# Side-chain replacements in a nanobody modelled against UPF0235 protein DRP10_00435

The surface that the nanobody covers on UPF0235 protein DRP10_00435, from a Candidatus Aenigmatarchaeota archaeon, consists of a short loop, the strands on either side of it, and parts of nearby loops and a helix. All structures and binding effects here are computed and have yet to be checked by experiment.

Target sequence: MEVQKTKEGIRFKVKVQPKSSRNEFAGLYHDALKIKLTAQPLEGKANKALIDFLADWFGVKKSQVEIVSGQLSNIKIIKVIGDGSNLMKRIRELTSS

Starting nanobody sequence: QVQLVESGGRLVQTGGSLRLSCAASGDVRSLNETGWFRQAPGKEREFVAAIDLIRGSLYYADSVAGRFTISRDNAKNTVALQMNSLKPEDTAIYYCAATRLISKTESEDYWGQGTQVTVSS

Modelled complex:
Amino acid sequence: MEVQKTKEGIRFKVKVQPKSSRNEFAGLYHDALKIKLTAQPLEGKANKALIDFLADWFGVKKSQVEIVSGQLSNIKIIKVIGDGSNLMKRIRELTSS
Amino acid sequence: QVQLVESGGRLVQTGGSLRLSCAASGDVRSLNETGWFRQAPGKEREFVAAIDLIRGSLYYADSVAGRFTISRDNAKNTVALQMNSLKPEDTAIYYCAATRLISKTESEDYWGQGTQVTVSS
């Protein structure tokens, strides 16, 4: 998984799998972090659930999580605004298990 | 405030090619992404392909990658889906969809009425 540290925080790819039994991280899909969501795959619902899930996990506000690209796609580019070093440390916990 | 009109759906044979077009009108300057979904009878609507109108990034479902190509014509506010090597399982109603970001965390989606694609064996 590739995570880019930026001036504003971090940026990374996700692969969303909707209609799952629970919201959870599910390993890697190529260079993307795989995320299962209970939300339906329809427009907006899955995107809102994704933002909420990531904001809660990183311990940041919802406004600090953005879908930069792939609004319609199950492959998305995510930006998390905050202290880049802390955010990098947090996301590395997912890739070191 | 945004209208999407699909065209190009028809009957084609297996292995054939087809080009769908989606014309956008209205307040199109605020659209962030345009793409295609499809729905076969008795199945849920599924993502096919999308183009990020700001960054130019292209997205494809695994089932169509390498066979379908999404492209845009900014002069006409159109997005096209070139479908090659068509299979019977590609039979569906194809919907054009677009998003407009209201804020960094909220979006508004627009949908066309759909165009039927039927792939015969």
């Amino acid at each position: 998984m590739e995570v880019q540290k930026t001036k504003e925080g971090i940026r990374f790819k996700v692969k969303v799998q909707p209609k799952s039994s629970r919201n959870e991280f599910a390993g890697l899909y190529h260079d993307a972090l795989k995320i299962k969501l209970t939300a339906q795959p329809l427009e907006g619902k899955a995107n809102k659930a994704l933002i909420d899930f990531l904001a809660d996990w990183f311990g940041v506000k919802k406004s600090q999580v953005e879908i930069v690209s792939g609004q319609l796609s199950n492959i998305k580019i995510i930006k998390v605004i905050g202290d880049g070093s802390n955010l990098m440390k947090r996301i590395r916990e997912l890739t070191s298990s | 405030q945004v209208q999407l009109v699909e065209s190009g759906g028809r009957l084609v044979q297996t292995g054939g090619s087809l080009r769908l077009s989606c014309a956008a009108s209205g307040d199109v300057r605020s659209l962030n992404e345009t793409g295609w979904f499809r729905q076969a009878p008795g199945k849920e609507r599924e993502f096919v392909a999308a183009i990020d109108l700001i960054r130019g990034s292209l997205y494809y479902a695994d089932s169509v990658a390498g066979r379908f190509t999404i492209s845009r014509d900014n002069a006409k506010n159109t997005v096209a889906l070139q479908m090659n090597s068509l299979k019977p399982e590609d039979t569906a109603i194809y919907y054009c969809a677009a998003t407009r970001l209201i804020s960094k965390t909220e979006s508004e989606d627009y949908w066309g009425q759909g165009t039927q694609v039927t792939v015969s064996s």

Nanobody positions are numbered sequentially, not by an antibody scheme. Each variant is compared with the parent, the best design up to that point.

Variant 1. G35A, in CDR1, decreases predicted affinity. Binder G35 only grazes target L72, and with alanine the complex cannot be modelled with confidence. Glycine may leave room, or allow a backbone shape, that even a methyl group disturbs.

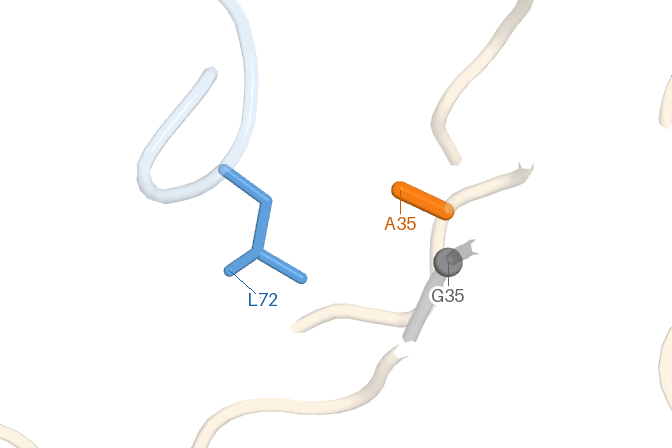
Binder replacement G35A near target L72, with the old side chain in gray, the new one in orange and the target in blue. Throughout, dashed lines are the polar contacts of just the one model drawn; the description keeps to bonds found in a majority of the models.

Variant 2. Y59L, T99F and L101Y together give a much poorer predicted binder, with no reliable pose. In the parent, CDR2 residue Y59 hydrogen-bonds to target S69 and the G70 backbone and lies against S73 and I75. In CDR3, T99 meets target Q71 and L72, and L101 meets Q71. Leucine cannot make the tyrosine's hydrogen bonds, and the new rings may crowd the target loop.

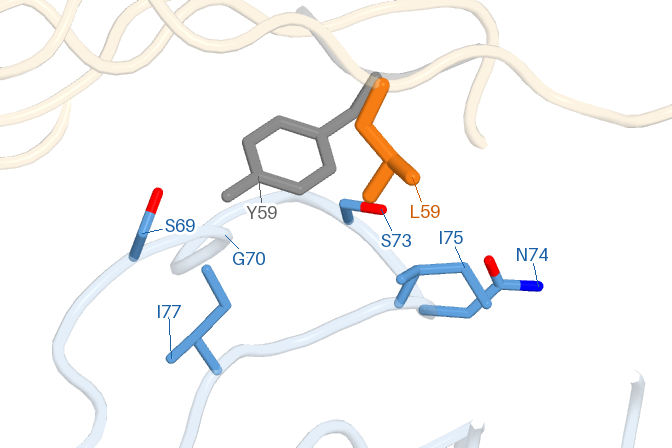
Y59L with target S69, G70, S73, N74, I75 and I77, the variant overlaid on the parent's pose.

Variant 3. With T34F, R55G and T99D, predicted affinity decreases sharply and the placement becomes uncertain. Binder T34 in CDR1 only brushes target L72, while R55 in CDR2 rests on V68. Glycine removes that side chain, and aspartate at 99 could put a charge beside the hydrophobic L72; these effects cannot be separated.

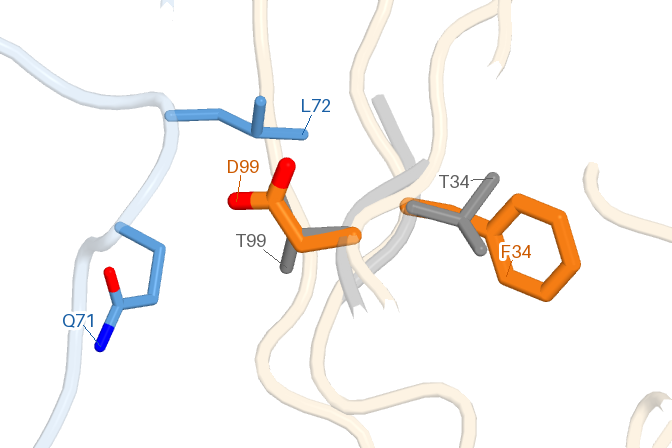
T99D and T34F with target Q71 and L72, superimposed on the parent's pose.

Variant 4. The combination of R55Y, A97L and S107E is a poorer predicted binder. Besides the binder R55 contact with target V68, it alters two marginal CDR3 contacts, A97 with L72 and S107 with Q71. Added bulk near the loop may be responsible, but there is no dependable model to show it.

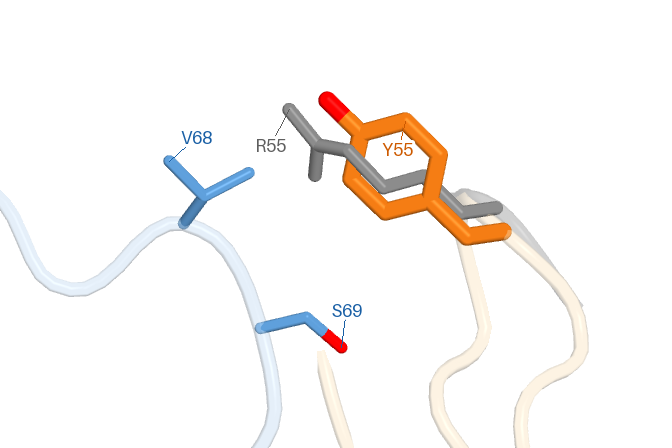
R55Y beside target V68 and S69.

Variant 5. E33M, R55V and T105N cause a large decrease in predicted affinity and leave the binding mode unresolved. Binder E33 in CDR1 hydrogen-bonds to the backbone of target G70, Q71 and L72, a role methionine is ill suited to fill. The contacts of binder R55 with V68 and T105 with the helix residue I51 are also at stake.

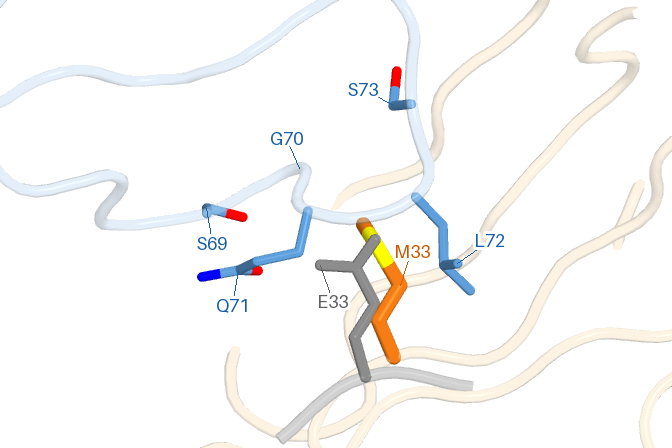
E33M beside target residues S69 to S73.

Variant 6. E108K leaves predicted affinity essentially unchanged, and the parent is kept. Neither side chain makes a lasting target contact from this CDR3 position, which probably explains why the charge reversal is tolerated.

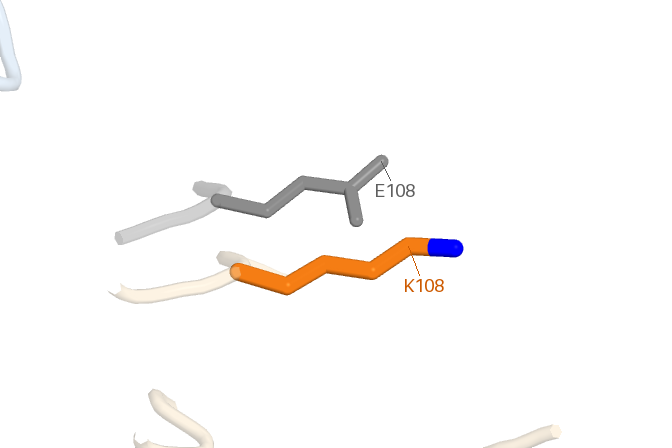
E108K, with no target residue near enough to be drawn.

Variant 7. Combining A50L, T99D and S107M yields a far poorer predicted binder that docks in no definite way. Binder A50 in CDR2 and T99 both touch target L72, and S107 skims Q71. Leucine may overfill the space around L72, and aspartate again brings charge to it, although no replacement is tested alone.

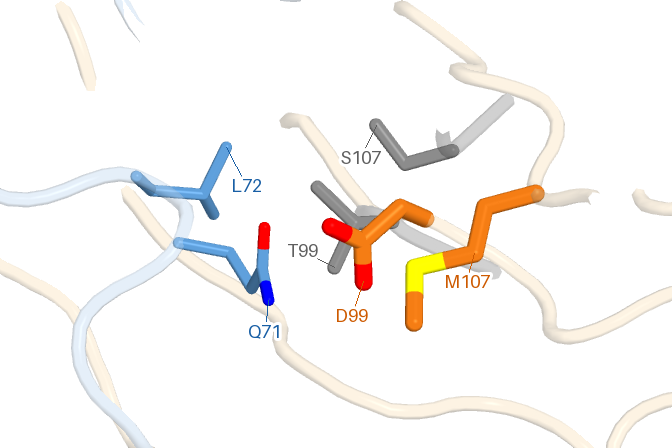
S107M and T99D with target Q71 and L72, overlaid on the parent's pose.

Variant 8. Predicted affinity decreases with Y59R alone, and no trustworthy pose emerges. Arginine can donate hydrogen bonds, but its flexible, charged chain is probably a poor substitute for a ring that rests on target S73 and I75 while presenting a hydroxyl to S69 and G70.

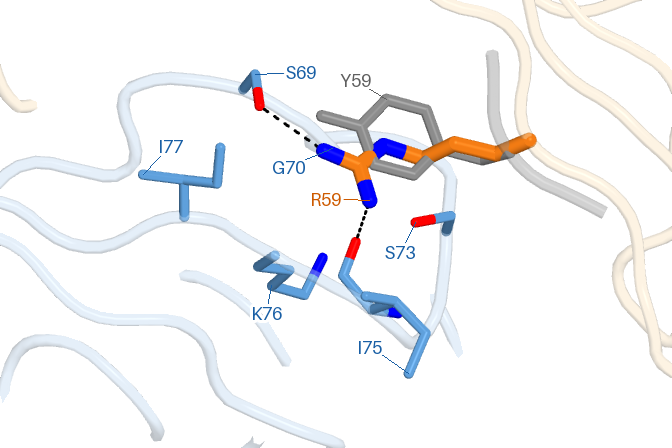
Y59R with target S69, G70, S73, I75, K76 and I77.

Variant 9. R55L, Y59L and D109E make a poorer predicted binder whose position on the target is unclear. Binder D109 in CDR3 has only slight contact with target E43 and G44, and glutamate keeps its charge. Loss of the Y59 hydrogen bonds is a plausible cause, though the R55 contact with V68 may also matter.

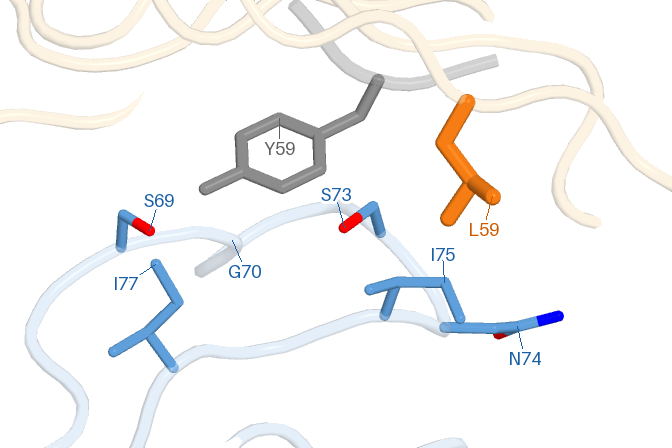
Y59L beside target S69, G70, S73, N74, I75 and I77.

Variant 10. D52L, in CDR2, greatly decreases predicted affinity. Binder D52 hydrogen-bonds to target S69, which leucine cannot do, and the variant has no well-defined pose. This single replacement suggests that S69 needs a small polar partner here.

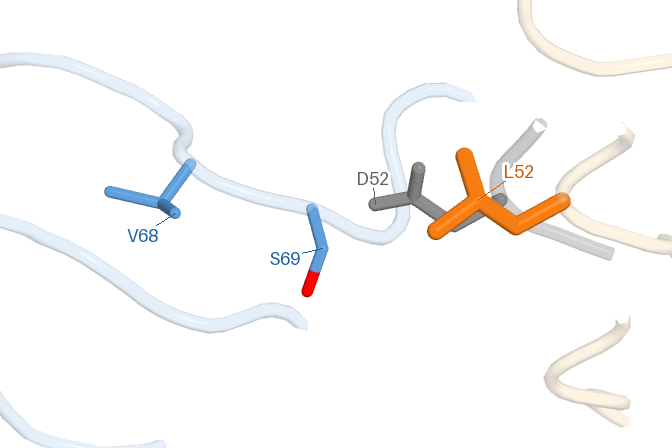
D52L beside target V68 and S69.

Variant 11. T34M, L101T and D109W give a much better predicted binder, which becomes the parent. Where binder D109 only skirted target E43 and G44, W109 lies against L42, E43, G44 and L72, and framework residues F37 and W111 gain contact with L42. The indole apparently bridges two target loops while removing a negative charge near E43. M34 remains marginal to L72, T101 gives up the Q71 contact, and binder K104 loses its salt bridge with target E66. The contacts point to W109, but this variant does not isolate it.

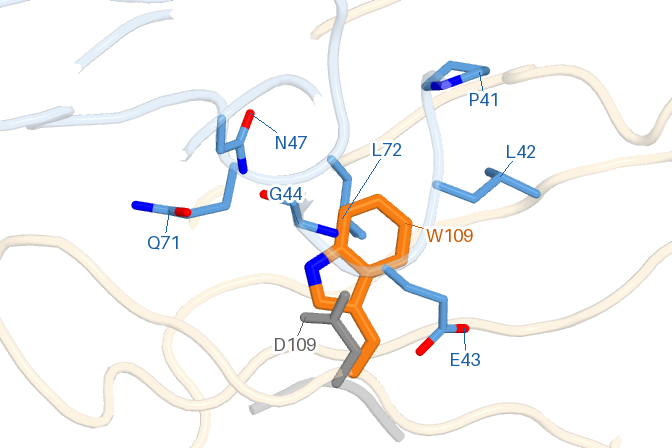
D109W with target P41, L42, E43, G44, N47, Q71 and L72.

Variant 12. With E33K, G35K and Y59W, predicted affinity decreases steeply and no convincing complex forms in the model. Lysine at 33 cannot accept hydrogen bonds from the target G70–L72 backbone, lysine at 35 adds bulk and charge near L72, and tryptophan lacks the hydroxyl that Y59 offers S69. Any of these could contribute.

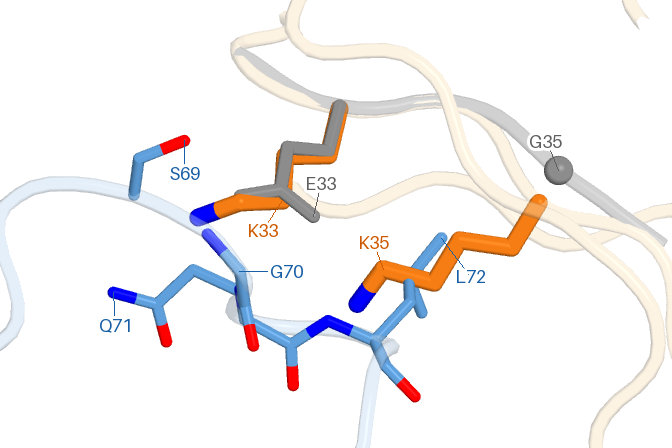
E33K and G35K with target S69 to L72, superimposed on the parent's pose.

Variant 13. D52F, R55K and Y59N produce a much poorer predicted binder. Binder F52 touches target S69 and G70 but forfeits the S69 hydrogen bond. K55 loses the contact with V68, including a backbone hydrogen bond that R55 makes in this parent. N59 hydrogen-bonds to S73 and still meets I75, but no longer reaches S69 or G70. Binder E33 trades the G70 backbone for that of S73, and A50 leaves L72. New contacts from binder E44 to target Q40 and F47 to N74 evidently do not compensate for the shifted grip.

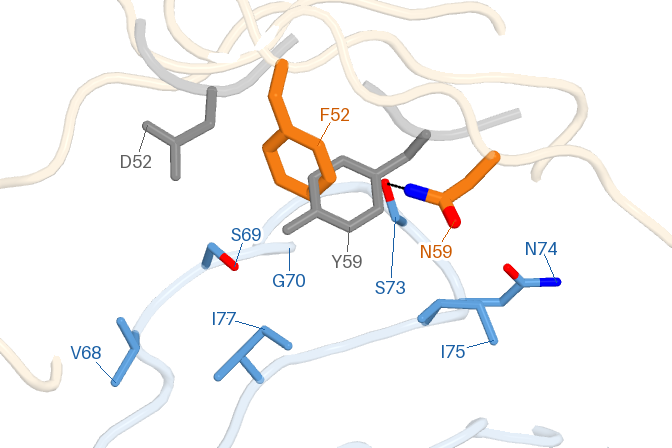
Y59N and D52F with target V68, S69, G70, S73, N74, I75 and I77.

Variant 14. G35A, S57D and Y59V markedly decrease predicted affinity, leaving the pose undetermined. G35A is already unfavorable alone in the starting design, and valine lacks the reach and hydroxyl of Y59. The effect of aspartate at CDR2 position 57, where serine lightly touches target S69, cannot be singled out.

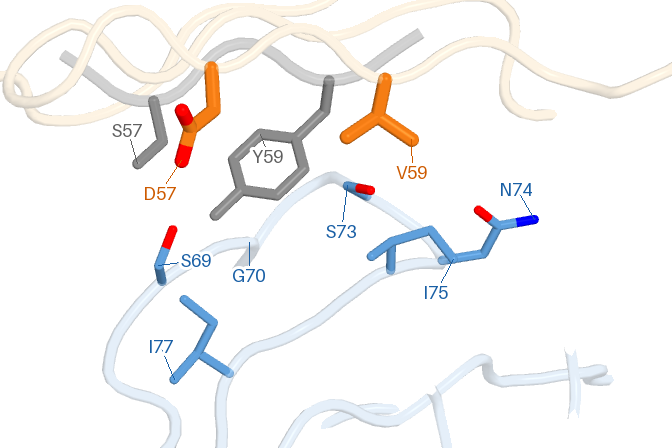
Y59V and S57D with target S69, G70, S73, N74, I75 and I77.

Variant 15. S107P is a poorer predicted binder. Binder S107 has slight contact with target N47 and Q71, and proline sits more closely against Q71. However, binder F37, W109 and W111 all lose contact with target L42, suggesting that proline's constrained backbone reshapes CDR3 at a cost greater than the local gain.

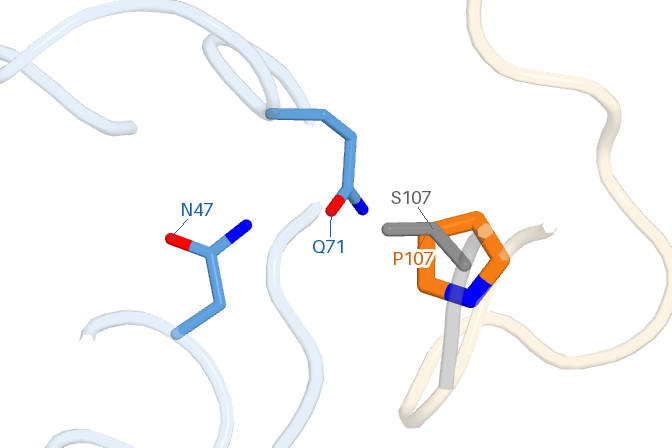
S107P beside target N47 and Q71.

Variant 16. S57I increases predicted affinity and is carried forward. Binder I57 keeps the light contact with target S69 and just reaches I77, while binder A97 now rests against L72. A branched hydrophobic side chain may suit the neighborhood of I77, though such faint contacts only partly explain the gain.

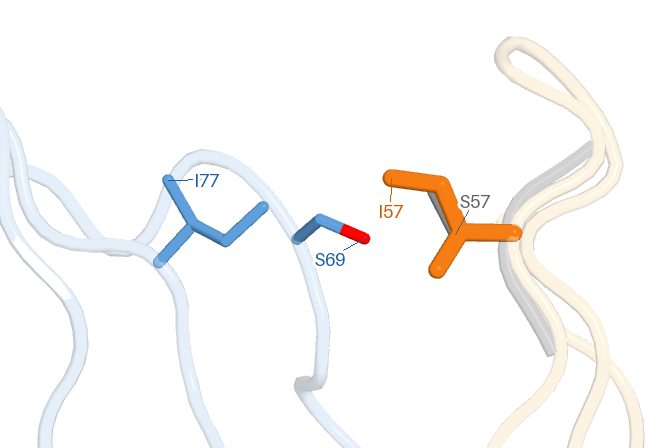
S57I beside target S69 and I77.

Variant 17. Predicted affinity is about the same with M34V, so the parent retains methionine. Both side chains only graze target L72, and the loss of the binder A97 contact with L72 has no evident cost. Methionine itself therefore seems unnecessary at this position.

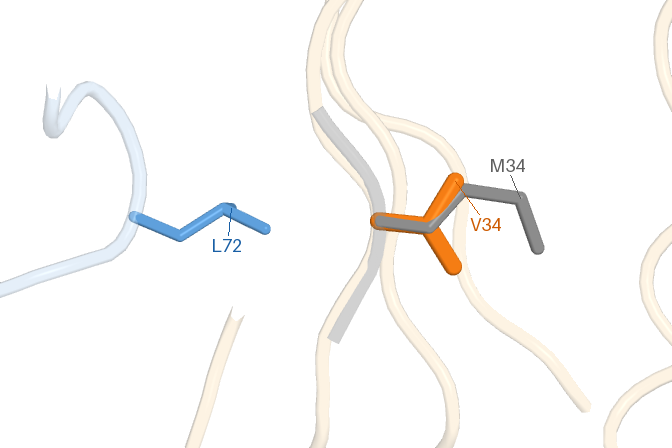
M34V near target L72.

Variant 18. W109E decreases predicted affinity. Binder E109 only brushes target E43 and G44 and no longer reaches L42 or L72. Binder F37 and R45 also lose L42, and S107 loses a hydrogen bond to Q71. This single replacement supports a role for tryptophan in variant 11: an acidic side chain covers less hydrophobic surface and may be repelled by E43.

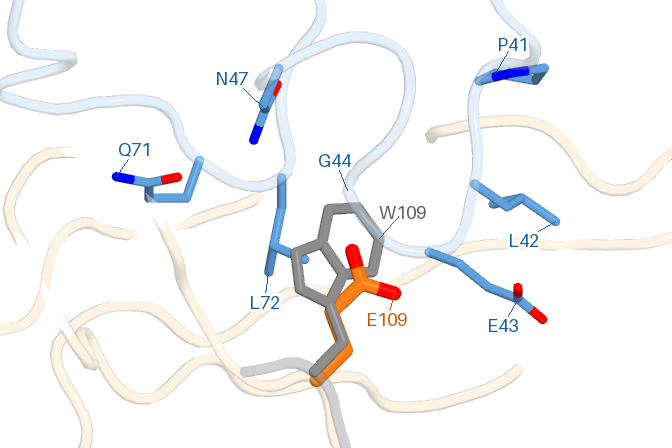
W109E with target P41, L42, E43, G44, N47, Q71 and L72.

The best design is variant 16, which carries T34M, S57I, L101T and D109W. It has a confidently modelled interface and is a much better predicted binder than the starting nanobody.

Final nanobody sequence: QVQLVESGGRLVQTGGSLRLSCAASGDVRSLNEMGWFRQAPGKEREFVAAIDLIRGILYYADSVAGRFTISRDNAKNTVALQMNSLKPEDTAIYYCAATRTISKTESEWYWGQGTQVTVSS

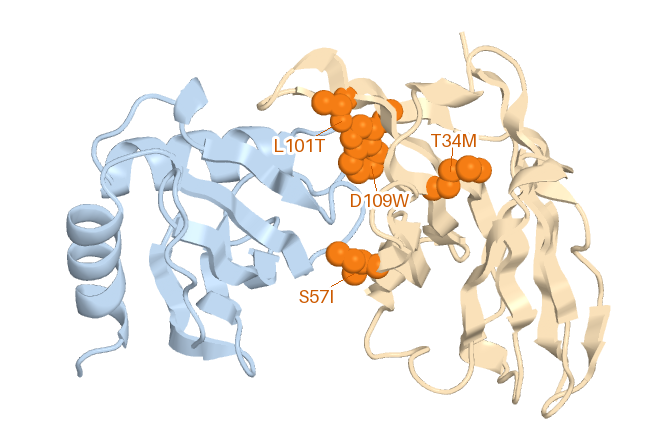
The final complex, with the target in pale blue, the binder in pale orange and side chains that differ from the start as orange spheres.

The predictions favor a binder that holds target S69–S73 with hydrogen bonds and surrounds L72 with closely fitted side chains. Binder E33 engages the loop backbone, D52 gives S69 a small polar partner, and Y59 supplies both a hydroxyl and a ring. F37, F47, A50, A97 and T99 enclose L72, with glycine preferred to alanine at 35. R55 contacts target V68, although its contribution is never isolated.

The models also favor a large aromatic residue at binder 109, linking L72 to target L42–G44 with support from F37, R45 and W111, and isoleucine over serine at 57, near target I77. Peripheral salt bridges join binder E44 to target K19 and D62 to K15. Positions 34 and 108 tolerate the single replacements tried. The predictions argue against removing the hydrogen-bonding groups at 52 and 59, proline at 107 and an acidic residue at 109. Replacing E33 or adding bulk or charge at 50, 97 or 99 also appears unfavorable, though that evidence comes only from combined replacements.